A binder for this site on a class IV aminotransferase from Calidithermus had to satisfy several kinds of chemistry at once. A strand offered backbone hydrogen bonds among aromatic side chains, while a neighboring helix mixed nonpolar leucines with histidines and positively charged arginines.

Target sequence: MTRINGEPVGTPLPESLWHGFFVFTTLRLEAGEPLWLPEHLERLRRHARALGIAFPGFGALEREVEHYRRSRAGLLLRLAVAPEGYASSAPKPG

Starting minibinder, 63 residues: MEELSLEEYKALLEAVEKAIDKGYDYAAPDPYEGEIYVAFRNEESGEKLRELLKKKIKEKENQ

Co-folded model of the target and the binder:
């Protein structure tokens, strides 16, 4: 499942059309609990800003994590930040 | 200013150069426990990232 700029997508067009480089992180959700979330977001922010990529803010990314947290399934969640926007994706549970 | 340290920039540059040489489309610095990855769509964007990192390193070395 993939979401771009806070919206679910039927196809991965926006991310697949990103033209440059972008930063991403993968975090674990254990029983709906995002492990090391503050550390992941701070490092994502640091790297995005260091590479001249606009950071969408902690709130935006926390809302993405909250969306996946409600499933409470064990997941690896990918958060990506690019000049064109931000994305979240997780493999299909079980 | 909230920039990476000189060491972090150098580690990322090394990882990006290795990824470009091996034909990978992502790189991760490894002297740090962080799991931040940088992805690039093609050889051209990887080269652009490499040049940006070299510029950042030169700027930090001149401070």
């Amino acid at each position: 499942m993939t979401r771009i700029n806070g919206e679910p997508v039927g196809t991965p067009l926006p991310e697949s059309l990103w033209h440059g480089f972008f930063v991403f992180t993968t975090l674990r959700l254990e029983a709906g609990e995002p492990l090391w979330l503050p550390e992941h977001l701070e490092r994502l922010r640091r790297h995005a800003r260091a590479l001249g990529i606009a950071f969408p803010g902690f709130g935006a990314l926390e809302r993405e994590v909250e969306h996946y947290r409600r499933s409470r399934a064990g997941l690896l969640l990918r958060l990506a930040v690019a000049p064109e926007g931000y994305a979240s994706s997780a493999p299909k549970p079980g | 200013m909230e920039e990476l340290s000189l060491e972090e920039y150098k580690a990322l540059l090394e990882a990006v150069e290795k990824a470009i040489d091996k034909g990978y489309d992502y790189a991760a610095p490894d002297p740090y426990e962080g799991e931040i990855y940088v992805a690039f769509r093609n050889e051209e964007s990887g080269e652009k990232l490499r040049e940006l990192l070299k510029k950042k390193i030169k700027e930090k070395e001149n401070q």

All structures and binding effects described here were computed, not measured.

In the starting model, binder Tyr37 and Ala39 paired with the backbone of target Phe24 and Phe22. Binder Ile36 lay against the target helix, and Leu49 and Leu52 of the binder's second helix covered target Phe21 and Leu51. Binder Glu2 and Glu8 formed salt bridges with target Arg45 and Arg46. Each mutant was made from, and compared with, the best design so far, called the working design.

## Mutant 1: L12Y

The predicted affinity of the L12Y mutant came out ahead of the starting design's. Leu12, in the binder's first helix, had only grazed target His47. Tyrosine hydrogen-bonded to that histidine and rested against both it and target Leu51. Elsewhere, binder Tyr9 gained a hydrogen bond to the backbone of target Ala50, and binder Val38 met target Val23. A longer aromatic side chain with a polar tip probably suited this partly polar surface. The mutant became the working design.

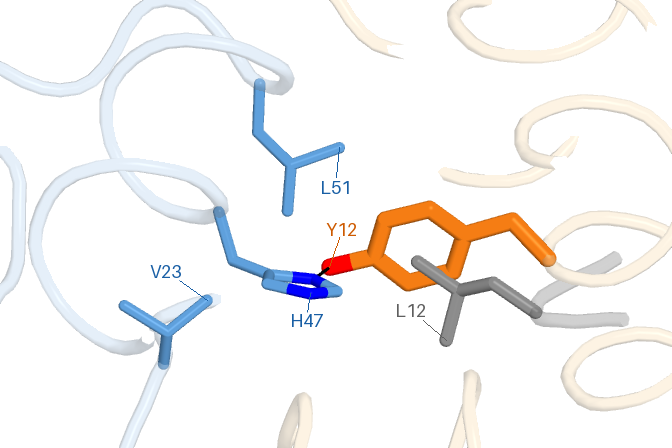
L12Y is shown with the old side chain in gray, the new one in orange, and target Val23, His47 and Leu51 in blue. Throughout, dashed lines are the polar contacts of just the one model drawn; the text goes by what most predictions agree on, which may be fewer bonds.

## Mutant 2: E2V and Y26N

Carrying E2V and Y26N, the modelled complex appeared about as stable as the working design's. Both binder loop positions were marginal before and after, with position 2 brushing target Arg46 and position 26 brushing target Phe24. There was apparently little to lose, and neither mutation was kept.

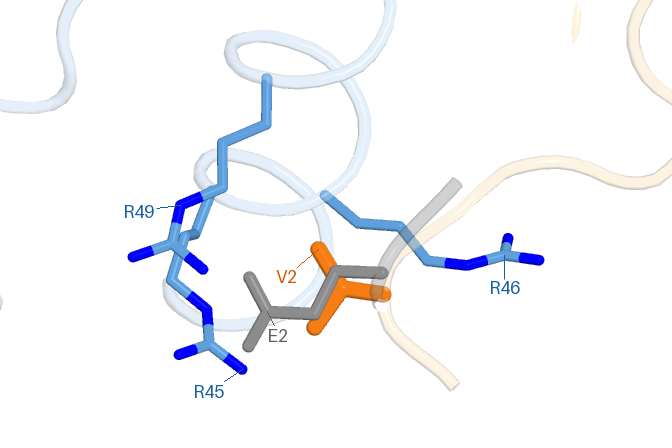
E2V is shown beside target Arg45, Arg46 and Arg49.

## Mutant 3: E35V and I36V

After E35V and I36V, predicted binding stayed put. In the loop before the binder's strand, Val35 kept the backbone hydrogen bond to target Thr25 and added packing against target His40 and Arg43. Binder Val36, though smaller than isoleucine, still reached target Arg43, Leu44 and His47. The pair was tolerated but not adopted.

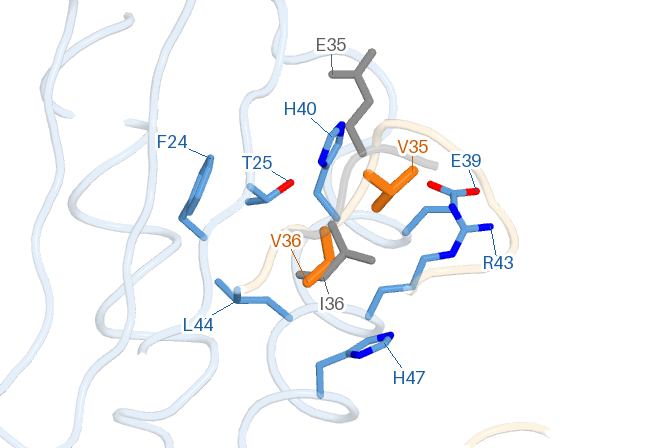
E35V and I36V are shown with target Thr25, His40, Arg43, Leu44 and His47.

## Mutant 4: E2W and E33Y

With E2W and E33Y, the binder was predicted to grip the target about as well as before. Binder Trp2 replaced a glancing contact with a backbone hydrogen bond to target Arg46 and packing against target Arg49. Binder loop residue Glu33 had formed a salt bridge with Arg46 and held target Arg43 by packing and a backbone hydrogen bond, whereas tyrosine only skimmed Arg43. Gains and losses may have cancelled, and the working design stood.

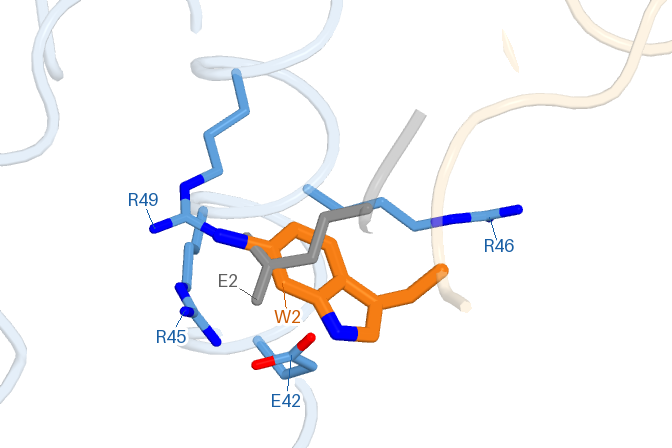
E2W is shown among target Glu42, Arg45, Arg46 and Arg49.

## Mutant 5: I36E

The I36E mutant was computed to bind less tightly than the working design. Binder Ile36 had nestled against target Arg43, Leu44 and His47. Glutamate kept only Arg43, with which it formed a salt bridge, and binder Tyr12 lost its hydrogen bond to His47. New links from binder Asp30 to target Arg43 and from the binder Glu35 backbone to target Thr26 did not compensate. A charge was probably a poor substitute for nonpolar packing here, and isoleucine stayed.

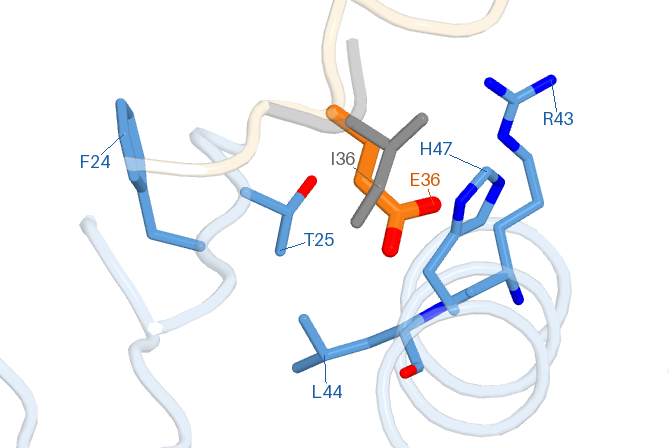
I36E is shown against target Arg43, Leu44 and His47.

## Mutant 6: Y26W and E33W

The predicted affinity with Y26W and E33W came out even with the working design's. Binder position 26 lost its faint contact with target Phe24. Binder Trp33 lay against target Trp36, Glu39 and Arg43, but gave up the backbone hydrogen bond to Arg43 and the salt bridge to target Arg46. Exchanging polar contacts for packing seemed to bring no net benefit, and both mutations were dropped.

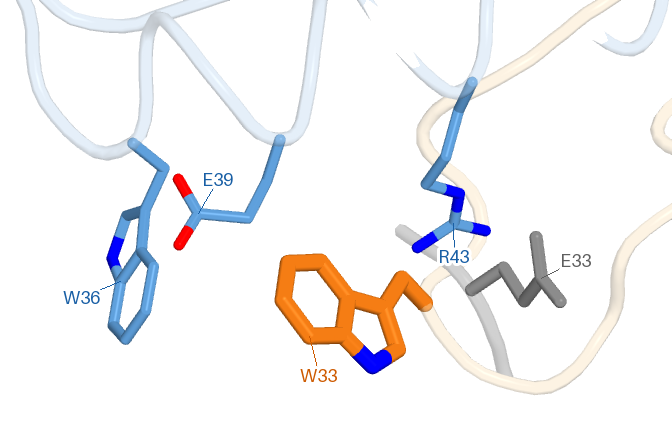
E33W is shown near target Trp36, Glu39 and Arg43, with the old binder laid onto the new pose.

## Mutant 7: G34M

Carrying G34M, the complex appeared as stable in prediction as the working design's. Glycine in this binder loop had scarcely reached target Arg43, while methionine spread across target Trp36, Glu39, His40 and Arg43. The contacts did not explain why this extra packing earned nothing. Glycine was retained.

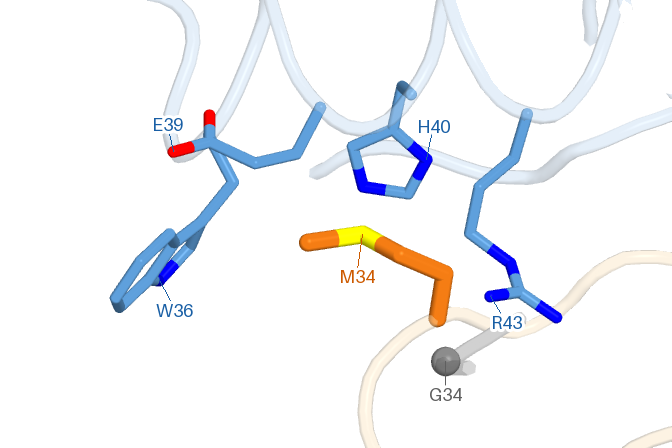
G34M is shown with target Trp36, Glu39, His40 and Arg43.

## Mutant 8: L52F

L52F left computed binding essentially unchanged. From the binder's second helix, phenylalanine covered target Phe21 and Leu51 just as leucine had. This nonpolar patch seemed to accept either an aliphatic or an aromatic partner, and leucine remained.

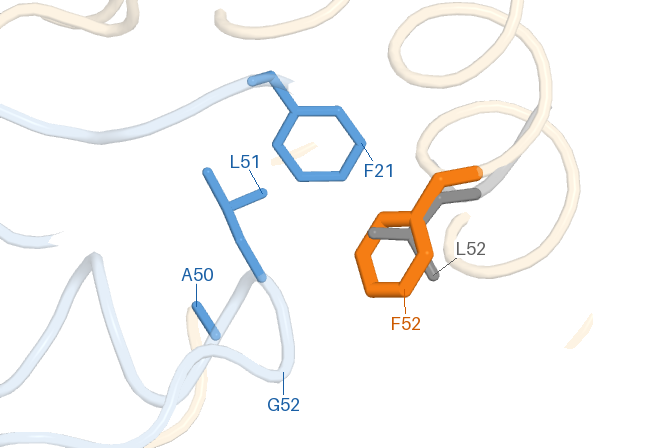
L52F is shown beside target Phe21, Ala50, Leu51 and Gly52.

## Mutant 9: L4F, E8P and A39L

With L4F, E8P and A39L, the binder was predicted to hold the target less well. Binder Phe4 added target His47 to leucine's contacts with Arg46 and Ala50, and binder Leu39 preserved alanine's strand contacts. Pro8, however, lost the salt bridge from the binder's first helix to target Arg46. That loss, or proline's constraint on the backbone, may have been responsible, but no mutation was tested alone. All were discarded.

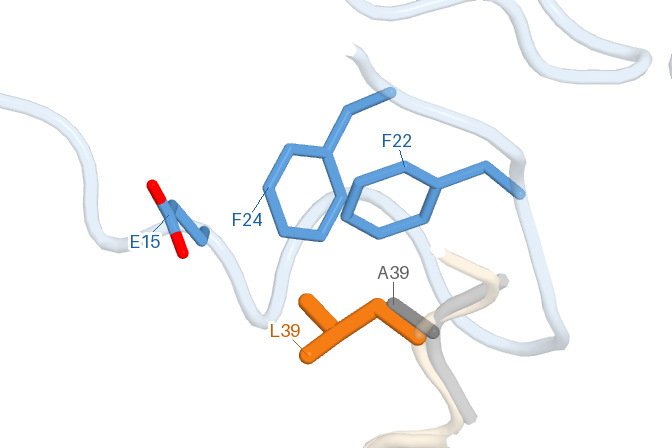
A39L is shown with target Glu15, Phe22 and Phe24.

## Mutant 10: I36W

The I36W mutant was expected to bind less tightly than the working design. The binder's new tryptophan touched target Thr25, Arg43 and His47 but no longer Leu44, and binder Glu35 gained a backbone hydrogen bond with target Thr26. Glutamate at position 36 had also lost Leu44, which suggested that a compact nonpolar side chain fitted this spot best. The mutation was rejected.

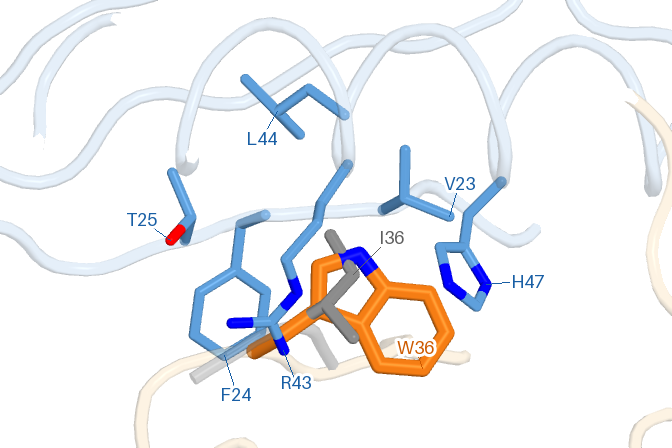
I36W is shown against target Thr25, Arg43, Leu44 and His47.

## Mutant 11: R41Q

The computed affinity of the R41Q mutant was level with the working design's. In the loop after the binder's strand, glutamine kept arginine's contact with target Phe22 and added hydrogen bonds to the backbone of target Trp18 and Gly20. Binder Glu33 also gained a salt bridge with target Arg43. Such polar bonds may merely have replaced bonds to water. The mutation was not kept.

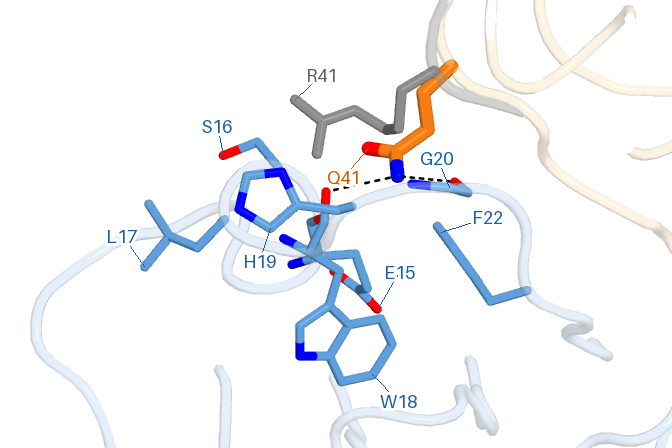
R41Q is shown alongside target Trp18, His19, Gly20 and Phe22.

## Mutant 12: E2K, Y37V and R41V

Carrying E2K, Y37V and R41V, the modelled complex appeared less stable than the working design's. Binder Lys2 gained a backbone hydrogen bond to target Arg46, and binder Val37 still paired with and touched target Phe24. Binder Val41 left target Phe22 for Trp18, His19 and Gly20, bonding to the Gly20 backbone. Target Phe21 gained binder Phe40 as a partner but lost Leu52. A positive charge near arginines or the missing ring at position 37 could have hurt, but the contacts singled out no cause. The working design stood.

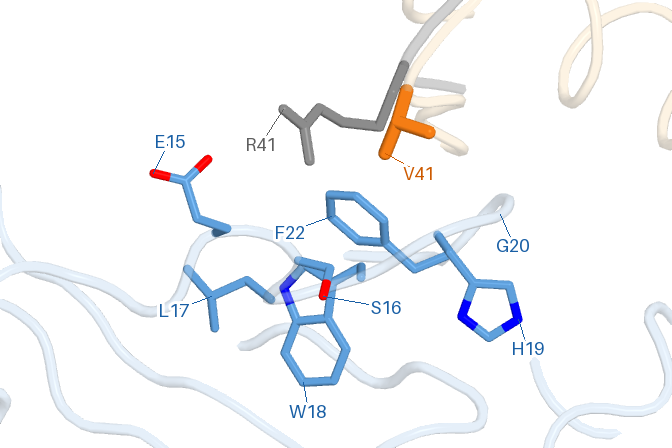
R41V is shown with target Trp18, His19, Gly20 and Phe22.

## Mutant 13: E8R and L49M

After E8R and L49M, predicted binding fell sharply. Binder Met49 retained leucine's contacts with target Phe21 and Leu51, but binder Arg8 lost the salt bridge to target Arg46. Farther along the first helix, binder Tyr9 let go of target Ala50, and binder Tyr12 of target Leu51. Charge repulsion may have displaced this helix, although a contribution from methionine could not be excluded. Neither mutation was retained.

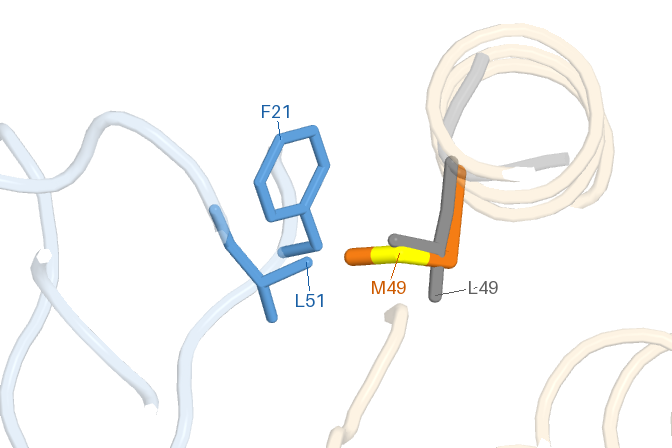
L49M is shown beside target Phe21 and Leu51.

## Mutant 14: Y12S, E33F and K48L

With Y12S, E33F and K48L, the binder's predicted grip weakened. Binder Ser12 lost tyrosine's contacts with target His47 and Leu51, and binder Phe33 lost glutamate's with target Arg43 and Arg46. Binder position 48 stayed at the fringe of target Phe21. Binder Ile36 shifted from target Leu44 to Leu51, while binder Tyr37 picked up Arg43 and His47. The result agreed with the value of Tyr12 seen in mutant 1, without isolating it. The mutations were set aside.

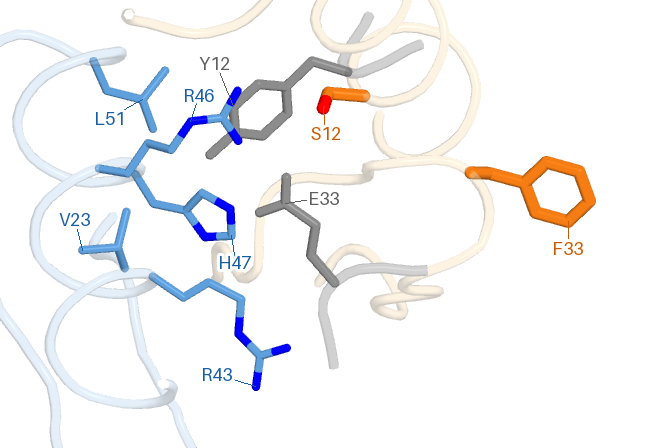
Y12S and E33F are shown with target Val23, Arg43, Arg46, His47 and Leu51.

## Mutant 15: Y9W and S45A

The mutant with Y9W and S45A was predicted to bind more tightly than the working design. In the binder's first helix, Trp9 gave up tyrosine's hydrogen bond to the backbone of target Ala50 but extended its packing from Ala50 to target Leu51. In the second helix, binder Ala45 sat against target Gly20 as serine had. Either the broader ring or alanine's preference for helices could have helped. Both mutations entered the working design.

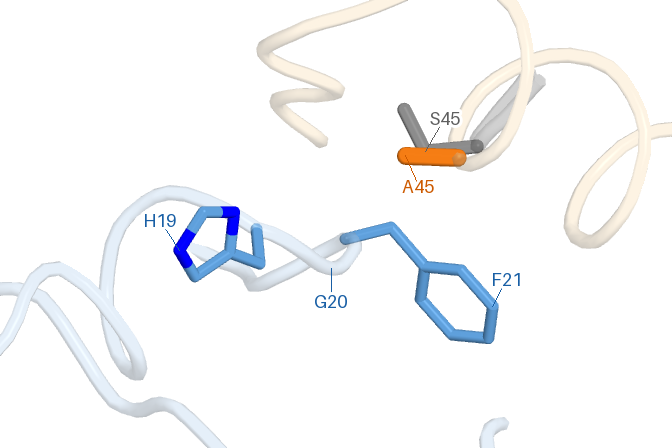
S45A is shown near target His19, Gly20 and Phe21.

## Mutant 16: G34E and Y37F

The predicted affinity with G34E and Y37F roughly matched that of the new working design. Binder Glu34 made no lasting contact where glycine had grazed target Arg43, although binder Glu33 and Glu35 gained salt bridges to that arginine. Binder Phe37 kept the backbone pairing and packing with target Phe24, suggesting that the tyrosine hydroxyl was dispensable. Neither mutation was adopted.

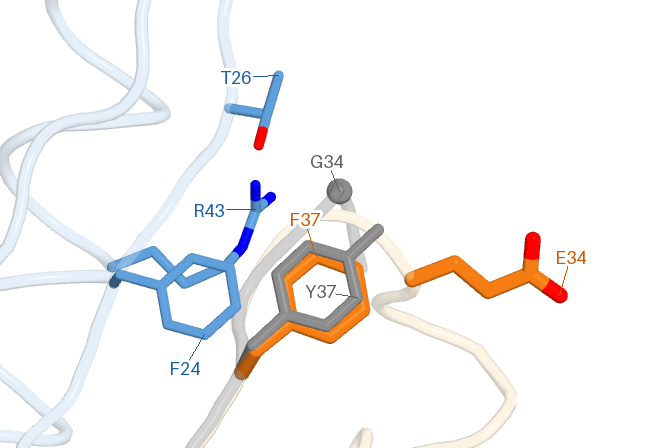
G34E and Y37F are shown with target Phe24, Thr26 and Arg43.

## Mutant 17: E2M and A39N

Carrying E2M and A39N, the complex was computed to be less stable than the working design's. In that design, binder Glu2 formed salt bridges with target Arg45 and Arg49, which methionine lost. Binder Asn39 kept the strand pairing but set a polar amide against target Phe22 and Phe24. Binder Tyr26 left Phe24, while binder Val38 and Arg41 reached target Phe21 and Ser16, respectively. Either the lost charge or the amide could have been costly, and both mutations were dropped.

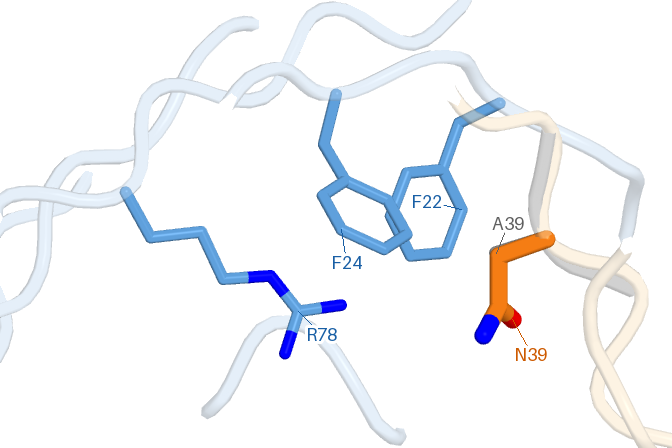
A39N is shown beside target Phe22, Phe24 and Arg78.

## Mutant 18: E33P, I36V and R41P

After E33P, I36V and R41P, predicted binding went up. Binder Pro33 kept the backbone hydrogen bond to target Arg43 while its packing moved to target Trp36. Binder Val36 added target Val23 to isoleucine's contacts, and binder Pro41 stayed against target Phe22. Binder Asp30 gained a salt bridge with Arg43, though binder Trp9 lost target Leu51. The prolines may have stiffened the loops flanking the strand, but their effect was not separated from that of I36V, which had been neutral alongside E35V. All three were carried forward.

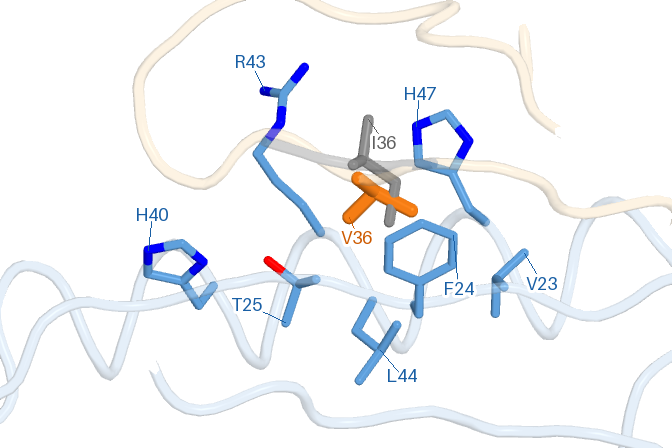
I36V is shown among target Val23, Arg43, Leu44 and His47.

## The resulting design

Mutant 18 was the best design overall. It combined Y9W, L12Y, E33P, I36V, R41P and S45A, and was predicted to bind far better than the starting design, with a confidently modelled interface.

Final sequence: MEELSLEEWKAYLEAVEKAIDKGYDYAAPDPYPGEVYVAFPNEEAGEKLRELLKKKIKEKENQ

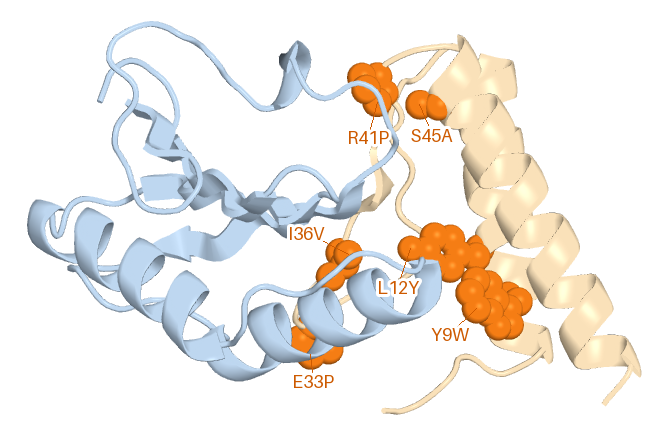
The whole final complex is shown with the target in pale blue, the binder in pale orange, and side chains that differ from the start as orange spheres.

The predictions favored a binder whose strand paired with target Phe22 and Phe24, with an aromatic ring at binder position 37 and alanine at 39. Against the target helix, they favored a compact nonpolar residue at binder position 36 and tyrosine at 12, which offered target His47 both packing and a hydrogen bond. These last two preferences had the firmest support, from single mutations. Nonpolar residues at binder positions 49 and 52 covered target Phe21 and Leu51, and acidic residues at binder positions 8, 30 and, less consistently, 2 met the target's arginines. Binder Trp9 with Ala45, and Pro33 and Pro41 with Val36, were favored only as groups.

The predictions argued against glutamate or tryptophan at binder position 36. Less directly, through combined mutations, they argued against removing or reversing the charge at position 8, shrinking the rings at 12 and 37, or enlarging alanine at 39. Extra contacts from binder loop positions 34 and 41 were not, by themselves, enough to improve predicted binding.